# Which side chains does the PNKP phosphatase domain want from an antibody Fv?

The target is the polynucleotide kinase PNKP phosphatase domain-containing protein.

Target sequence: MPRIFLVDIDGTVCENVRNEEGIEAMRKAKPFPESIEAVNRLYDEGHFICFFTARTDEHRDVTDEWLTKHHVKYHQLILNKPRKIGKYTEYHFIDDTPARATTYKGKFTKFVKKFKEIEDFD

Starting Fv, heavy chain (HC) then light chain (LC), each numbered sequentially: VH: EVKLEESGGGLVQPGGSMKLSCVASGIPFDFIPMSWVRQSPEKGLEWVAEIKVKLENSATHYAASVKGRFTISRDDSKSSVYLQMNNLRPEDTGIYYCTTLLTGYELKSYWGQGTSLTVSS VL: DIVLTQSPASLAVSLGQRATISCRASESLTRLTLIRLNWFQQRPGQPPKLLIYAASNLASGVPARFSGSGSGTDFSLNIHPMEEDDTAMYFCQQYRKLPWTFGGGTKLEIK

Predicted complex (target, then binder):
Amino acid sequence: MPRIFLVDIDGTVCENVRNEEGIEAMRKAKPFPESIEAVNRLYDEGHFICFFTARTDEHRDVTDEWLTKHHVKYHQLILNKPRKIGKYTEYHFIDDTPARATTYKGKFTKFVKKFKEIEDFD
Amino acid sequence: EVKLEESGGGLVQPGGSMKLSCVASGIPFDFIPMSWVRQSPEKGLEWVAEIKVKLENSATHYAASVKGRFTISRDDSKSSVYLQMNNLRPEDTGIYYCTTLLTGYELKSYWGQGTSLTVSS
Amino acid sequence: DIVLTQSPASLAVSLGQRATISCRASESLTRLTLIRLNWFQQRPGQPPKLLIYAASNLASGVPARFSGSGSGTDFSLNIHPMEEDDTAMYFCQQYRKLPWTFGGGTKLEIK
């Protein structure tokens, strides 16, 4: 069954780059090869891959460039995800439809490996 | 398979109004920006309007030739995009395609079959 | 507005030979490092179909006899070898900046 994956960029497929560090830091961000491979596998399995990032409109071009350069497979890039600021350190999703949330500290590949425990990713 | 199906075209007099509809299937429509592109022998292919996804506040943009007369809108619950066309002119005559351009890893481009609009007295 | 000028307007090519279609932009189509130029094919009675994106990348399902090249303001679409099914209109399209614009088209036929 195809799923929609909302995937972060900073800390997930590349090293964490704060928005304040600017475009050149984003261009040079170190990729996480295992995370990219996991995203690409989900794409190839027929899932919809949407990057959903706190990066802002001025960062769209460098983000598209970076993803293309590192051969990341995705369908959509949505910017301006609300930031976690100050004492607000976590997102929580409460929804009447199936939703899954996963937190990794820059190691998305651990989540993909644990998908077998859920048994609902085919 | 992704499918876009337009409807609502026809013959209309100058100064009249018409509303086009396009229904999408086979794709998560809520995440898909939509556009209208028209085609005529005189002007070829001409982008008309676009509407972004709800997460981008459904932001709209229009070609200068239609701004103020045309309104693009979307209803995600019906997987549909619309083009309300007012104060129509003969130069608006053409085939209207709903289309999407996904600029991800591999640029994906989907087009409907088009619906014909003729603006003639 | 970015004006795209295609040449020739019409082209007849023998089966198996090479067809070359040019597109010239009034401004560079590179934003940052990505080239924002697509090529579309439109067969009679059909909507446009994407052939090439980012100047040189083959769209999914498009045969390898299609290729694109160019940078800055000058781009080419090449078809080699020419086959019967390639009779169509061909359009370049830019998505560097609003408004999105298309070239005037090139009609390609078998000689």

The structures and the changes in binding below are all computed with a structure prediction model; none of them is measured in the lab.

## Step 1: LC L34E

The binder with LC L34E should bind the target about as avidly as the incumbent, which at this point is the starting Fv. LC L34 sits in CDR-L1 and packs against E65, on a helix of the target. The glutamate that replaces it hydrogen-bonds to the target's T68 instead, while neighboring LC L32 loses its packing on the target's V62. A plausible reading is that the new polar contact offsets the lost greasy ones. The incumbent stays.

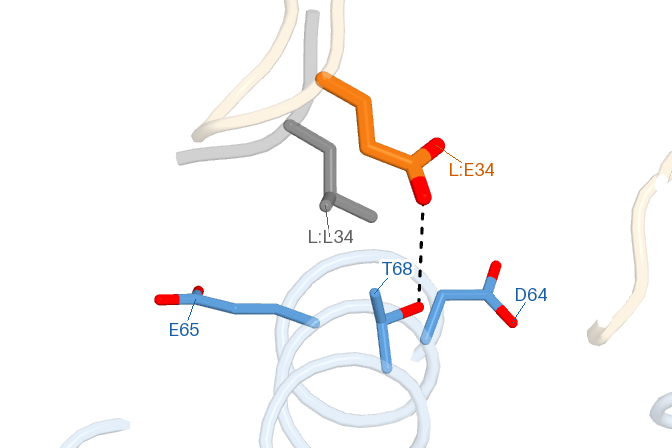
LC L34E in close-up, with the old side chain in gray, the new one in orange and the target's D64, E65 and T68 in blue. The close-ups each come from a single predicted structure, whose polar contacts are dashed; the discussion ignores those that don't recur across predictions.

## Step 2: HC G104T + LC L32I

If you make HC G104T + LC L32I in this binder, predicted binding to the target goes down sharply. HC G104, in CDR-H3, only grazes the target's Y74 and H75. LC L32, in CDR-L1, does more, packing on D61, V62 and E65 of the target helix. With both replacements in, the model finds no placement it trusts, so there are no new contacts to compare. One possible reason is that the threonine adds bulk where glycine has none, but the two changes come together and neither can be blamed alone. The incumbent stays.

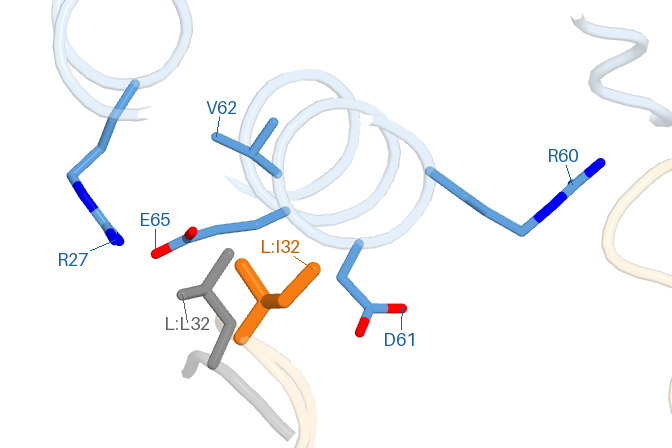
LC L32I laid onto the earlier design's pose, with the target's R27, R60, D61, V62 and E65.

## Step 3: HC P33T

When HC P33T is introduced, the modelled complex with the target is much weaker. HC P33 is in CDR-H1 and has only a glancing contact with the target's Q76, and the threonine version gives no reliable pose. So little contact can't explain so large a drop. Proline is more rigid than threonine, so the loss may lie in the shape of the loop, though that is a guess. The incumbent carries on unchanged.

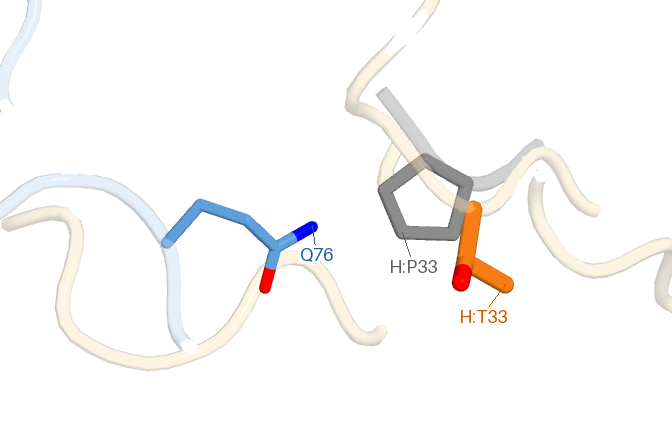
HC P33T laid onto the earlier design's pose, with the target's Q76.

## Step 4: LC T33N

LC T33N is expected to weaken binding severely. LC T33, in CDR-L1, packs on the target's E65 and hydrogen-bonds to it. Asparagine is also polar and could in principle hydrogen-bond, yet the model can't place this variant with confidence. The contacts don't say why it fares so badly. The replacement is dropped.

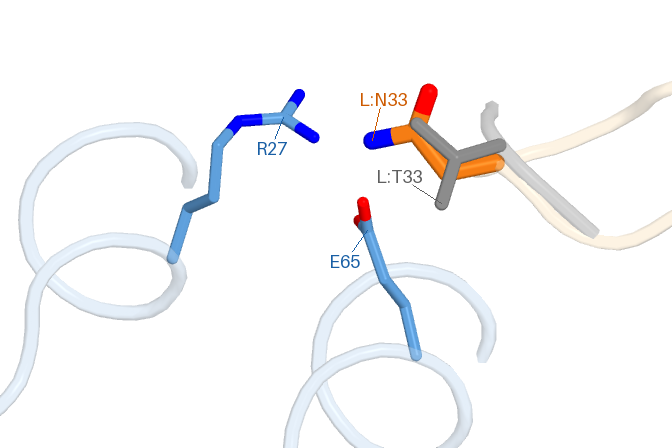
LC T33N laid onto the earlier design's pose, with the target's R27 and E65.

## Step 5: HC L102I + LC L32I

The binder with HC L102I + LC L32I should bind the target far less avidly than the incumbent. HC L102, in CDR-H3, just brushes the target's H75 and Q76, while LC L32 has its packing on D61, V62 and E65 to lose. Isoleucine is as greasy as leucine, so a change in polarity isn't the problem. Its different shape might be, at either position, but the pose is too uncertain to show it and the pair can't be separated. The incumbent stays.

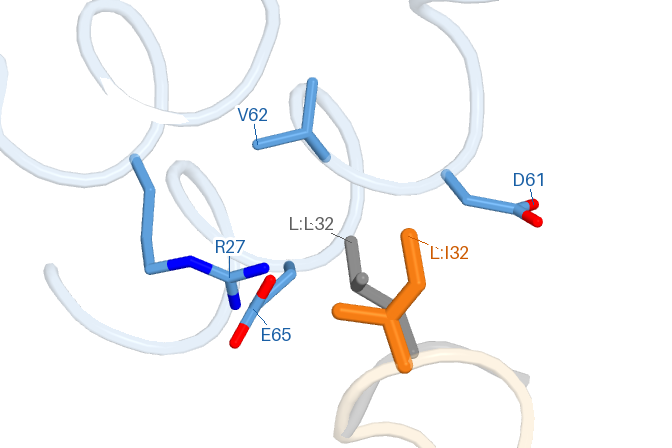
LC L32I laid onto the earlier design's pose, with the target's R27, D61, V62 and E65.

## Step 6: HC E56K + LC R36N

If you make HC E56K + LC R36N in this binder, predicted binding to the target drops a long way. HC E56, in CDR-H2, forms a salt bridge with the target's R60, and LC R36, in CDR-L1, forms one with the target's D61. Lysine would set a positive charge against R60, and asparagine has no charge to offer D61. Losing both pairings probably hurts, although no trustworthy pose confirms it and the two effects can't be split. Neither replacement is kept.

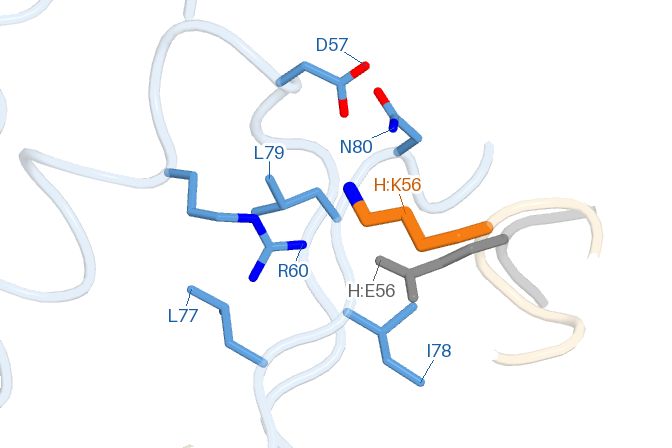
HC E56K laid onto the earlier design's pose, with the target's D57, R60, L77, I78, L79 and N80.

## Step 7: HC T103I

When HC T103I is introduced, the modelled complex with the target is weaker. HC T103 is in CDR-H3 and merely skims the target's Y74. The isoleucine has no confidently placed contacts. The target's acidic D64 is nearby, so a greasy side chain may simply be a poor match for charged surroundings. The incumbent stays.

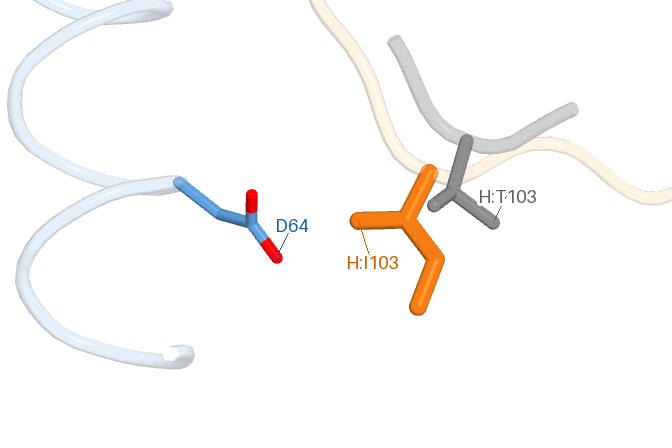
HC T103I in close-up, with the target's D64.

## Step 8: LC T33H

LC T33H is expected to leave binding about as it is. The threonine both packs on the target's E65 and hydrogen-bonds to it; the histidine keeps the packing but shows no hydrogen bond. That suggests the hydrogen bond isn't essential here, which also means its loss wouldn't be enough to explain the failure of asparagine at this position. With no gain, the incumbent stays.

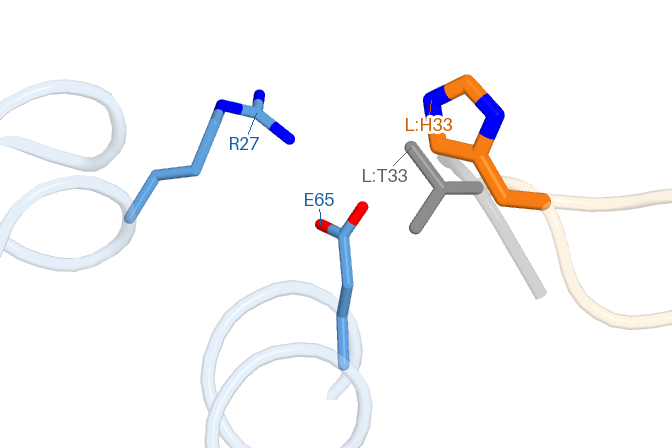
LC T33H in close-up, with the target's R27 and E65.

## Step 9: HC T103R

The binder with HC T103R should bind the target more avidly than the incumbent. Where threonine has only a slight contact with Y74, the arginine forms a salt bridge with the target's D64, despite also sitting near the like-charged R60. Around it, HC L102 now packs on the target's H75 and Q76, and LC R36 gains a salt bridge with D64. The likely reason is opposite charge: D64 is acidic, and arginine can pair with it where isoleucine can't. This binder becomes the incumbent.

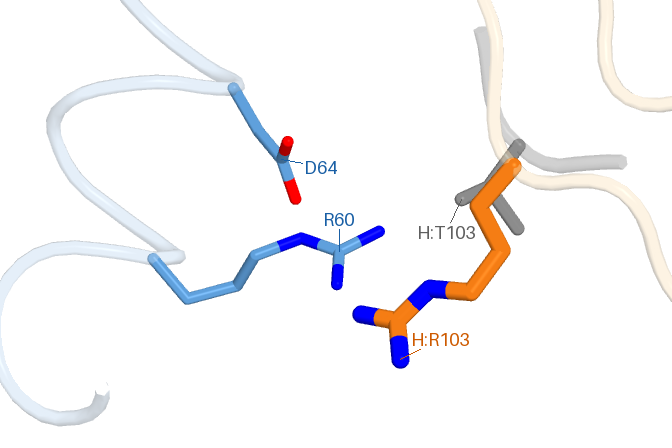
HC T103R in close-up, with the target's R60 and D64.

## Step 10: HC P28D + LC R31K

If you make HC P28D + LC R31K in this binder, predicted binding to the target falls steeply. HC P28, in CDR-H1, packs on the target's I4 and F48, both on strands. LC R31, in CDR-L1, packs on D61 and forms a salt bridge with it. Aspartate would bring a charge to a greasy patch, whereas lysine at least keeps the positive charge facing D61. That makes the aspartate the likelier culprit, but without a confident pose, or either change on its own, it stays a suspicion. The incumbent, with HC R103, stays.

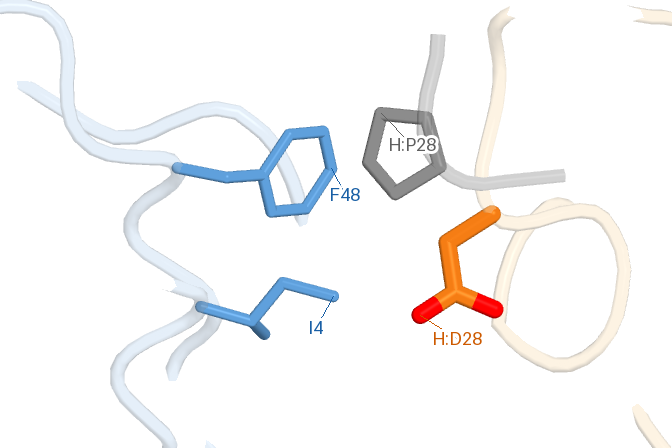
HC P28D in close-up, with the target's I4 and F48.

## Step 11: HC L102N

When HC L102N is introduced, the modelled complex with the target is far weaker. In the incumbent, HC L102 packs on the target's H75 and Q76. Asparagine is polar and offers much less greasy surface, which may be why the model loses any dependable placement. The incumbent stays.

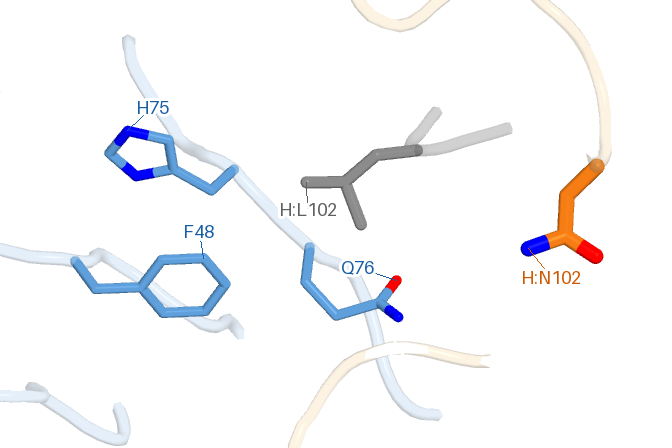
HC L102N laid onto the earlier design's pose, with the target's F48, H75 and Q76.

## Step 12: HC Y105N

HC Y105N is expected to improve binding. HC Y105, in CDR-H3, packs on the target's Y43, K73 and Y74, and its backbone hydrogen-bonds with the backbone of Y74. Asparagine gives up Y43 but keeps the rest, and its side chain adds a hydrogen bond to the backbone of Y74. Next door, HC G104 gains a backbone-to-backbone hydrogen bond with H75. A small polar side chain seems to suit this exposed stretch of target backbone better than a large aromatic one. The replacement is kept, and this is the new incumbent.

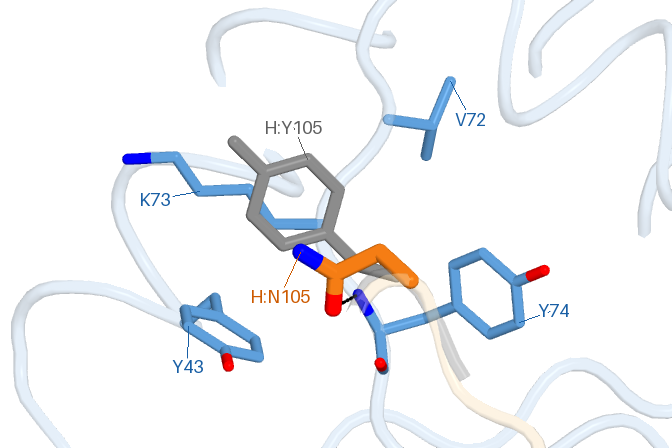
HC Y105N in close-up, with the target's Y43, V72, K73 and Y74.

## Step 13: HC F31V + LC L32W

The binder with HC F31V + LC L32W should bind the target more avidly than the incumbent. HC F31, in CDR-H1, packs on the target's I4, L6 and F48; the valine gives up L6 but reaches C50 and I78, and the backbone hydrogen bond to Q76 survives. LC W32 keeps the leucine's contacts with D61, V62 and E65 and adds I23 and R27. Elsewhere, HC K52 forms a salt bridge with D57, and HC E56 packs on L79 while sitting close to the like-charged D57. Tryptophan's larger aromatic surface may account for the wider reach on the light-chain side, but the two changes arrive together and the credit can't be divided. Both are carried forward in the new incumbent.

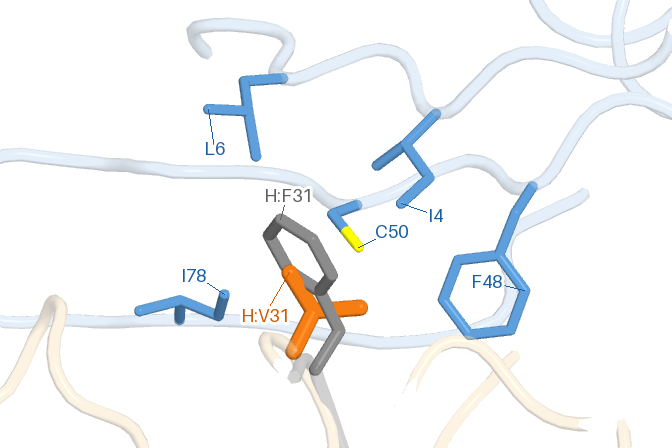
HC F31V in close-up, with the target's I4, L6, F48, C50 and I78.

## Step 14: HC G104E

If you make HC G104E in this binder, predicted binding to the target goes down sharply. HC G104 only grazes the target's Y74, H75 and Q76, and the glutamate does no better, skimming Y43 and H75. The damage shows around it: HC V31 loses its backbone hydrogen bond to Q76, and HC N105 loses its packing on K73. HC R103 picks up contacts with Y74 and H75, but they don't make up for it. Glycine is the smallest residue, so added bulk is a reasonable suspect. The incumbent stays.

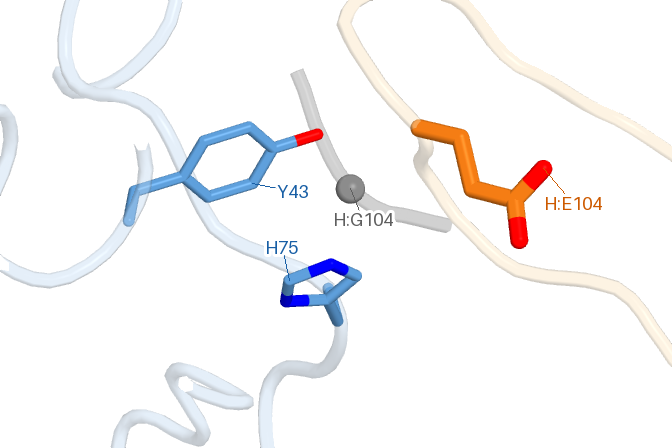
HC G104E in close-up, with the old binder laid onto the new pose and the target's Y43 and H75.

## Step 15: HC R103V

When HC R103V is introduced, the modelled complex with the target is far weaker. In the current incumbent, the one contact listed for HC R103 is an unfavorable one, its closeness to the target's R60, so the contacts don't fully explain the loss. Valine only grazes D64, Y74, H75, Q76 and L77. Other contacts also go, including the salt bridge between LC R96 and the target's D61. Removing a positive charge from an acidic neighborhood may be part of it. Arginine stays, and so does the incumbent.

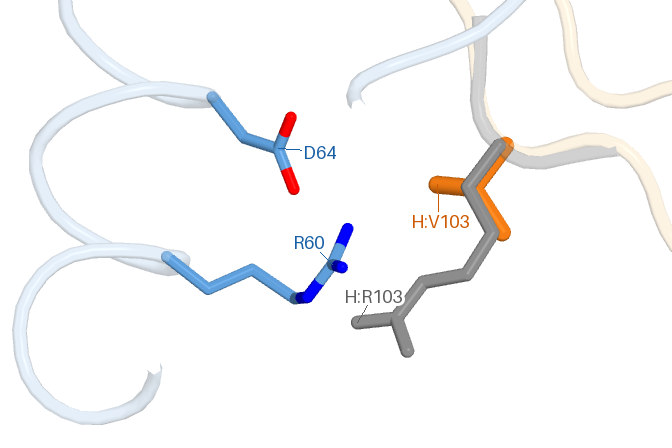
HC R103V in close-up, with the target's R60 and D64.

## Step 16: HC I32Y

HC I32Y is expected to weaken binding severely. HC I32, in CDR-H1, packs on the target's F48. Tyrosine is bulkier and carries a polar hydroxyl, and either could disturb a snug greasy contact, but the model offers no firm pose to check. The incumbent stays.

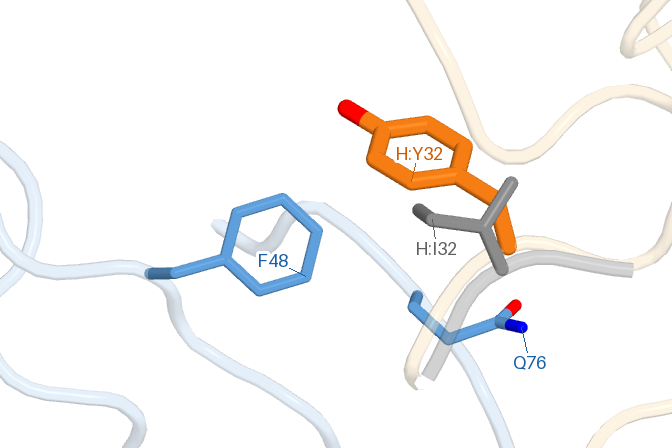
HC I32Y laid onto the earlier design's pose, with the target's F48 and Q76.

## Step 17: HC I32P + HC R103N

The binder with HC I32P + HC R103N should bind the target less avidly than the incumbent. Proline loses the packing on F48 and only touches Q76 lightly. Asparagine drops arginine's charge, though its backbone hydrogen-bonds to Q76. HC L101 gains a backbone hydrogen bond to Q76 as well, while HC V31 loses its own and its packing on I78. Less greasy contact and less positive charge could both contribute, and this pair can't tell you which matters more. The incumbent stays.

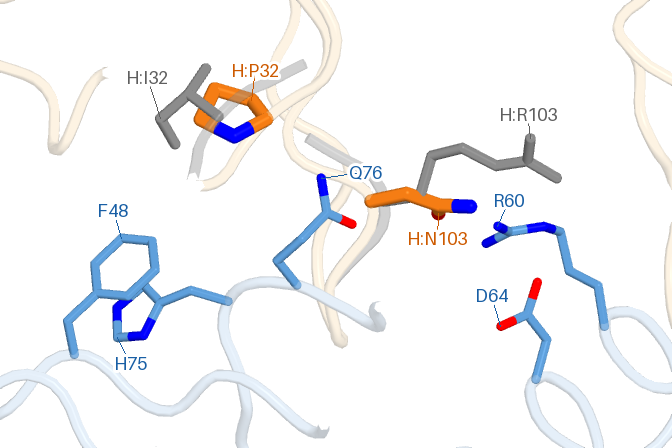
HC R103N and HC I32P in close-up, with the target's F48, R60, D64, H75 and Q76.

## Where the design ends up

The best binder is the one from step 13, carrying HC F31V + T103R + Y105N and LC L32W. It is predicted to bind far more avidly than the starting Fv.

Final Fv, HC then LC: VH: EVKLEESGGGLVQPGGSMKLSCVASGIPFDVIPMSWVRQSPEKGLEWVAEIKVKLENSATHYAASVKGRFTISRDDSKSSVYLQMNNLRPEDTGIYYCTTLLRGNELKSYWGQGTSLTVSS VL: DIVLTQSPASLAVSLGQRATISCRASESLTRWTLIRLNWFQQRPGQPPKLLIYAASNLASGVPARFSGSGSGTDFSLNIHPMEEDDTAMYFCQQYRKLPWTFGGGTKLEIK

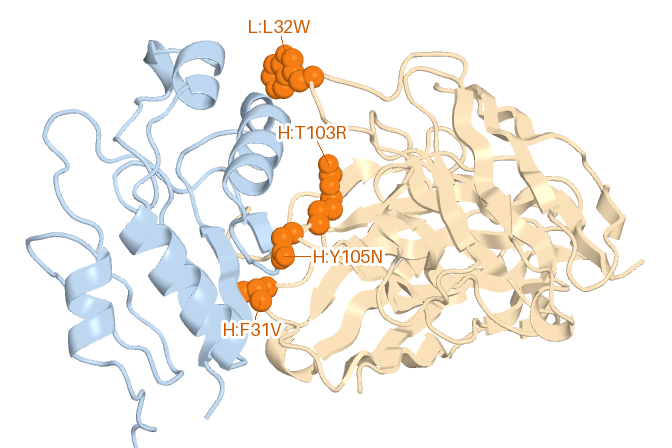
The whole final complex, with the target in pale blue, the binder in pale orange and the side chains that differ from the start as orange spheres.

## What this target wants from a binder

The predictions favor a greasy CDR-H1 against the target's I4, F48, C50 and I78. HC P28, V31 and I32 fill that role in the final design, with HC V53 and L55 from CDR-H2 also packing on I78. Tyrosine at HC 32 looks costly, and aspartate at HC 28 is suspect, though it was only tried alongside another change. HC P33 is best left alone, even if its contacts don't show why.

In CDR-H3, position 103 favors arginine: isoleucine and valine both do worse, and asparagine does too in a pair. The target's acidic residues nearby are the likely reason, though the salt bridge to D64 isn't listed in the final pose. Keep leucine at HC 102 and glycine at HC 104, where both larger residues tried come out far worse, one of them in a pair. At HC 105, asparagine's side-chain hydrogen bond to the backbone of Y74 looks more useful than tyrosine's bulk.

The light chain faces a helix rich in acid, so the predictions favor keeping the positive charges of LC R31, R36 and R96 near D61 and D64. Tryptophan at LC 32 spreads over I23, R27, D61, V62 and E65, and looks promising, though it was never tested apart from HC F31V. LC 33 accepts threonine or histidine but not asparagine, for reasons the contacts leave open, and LC 34 tolerates glutamate without gaining from it.

Above all, avoid putting charge on the greasy strand surface, stripping positive charge from the side that faces the acidic helix, or adding bulk at HC G104.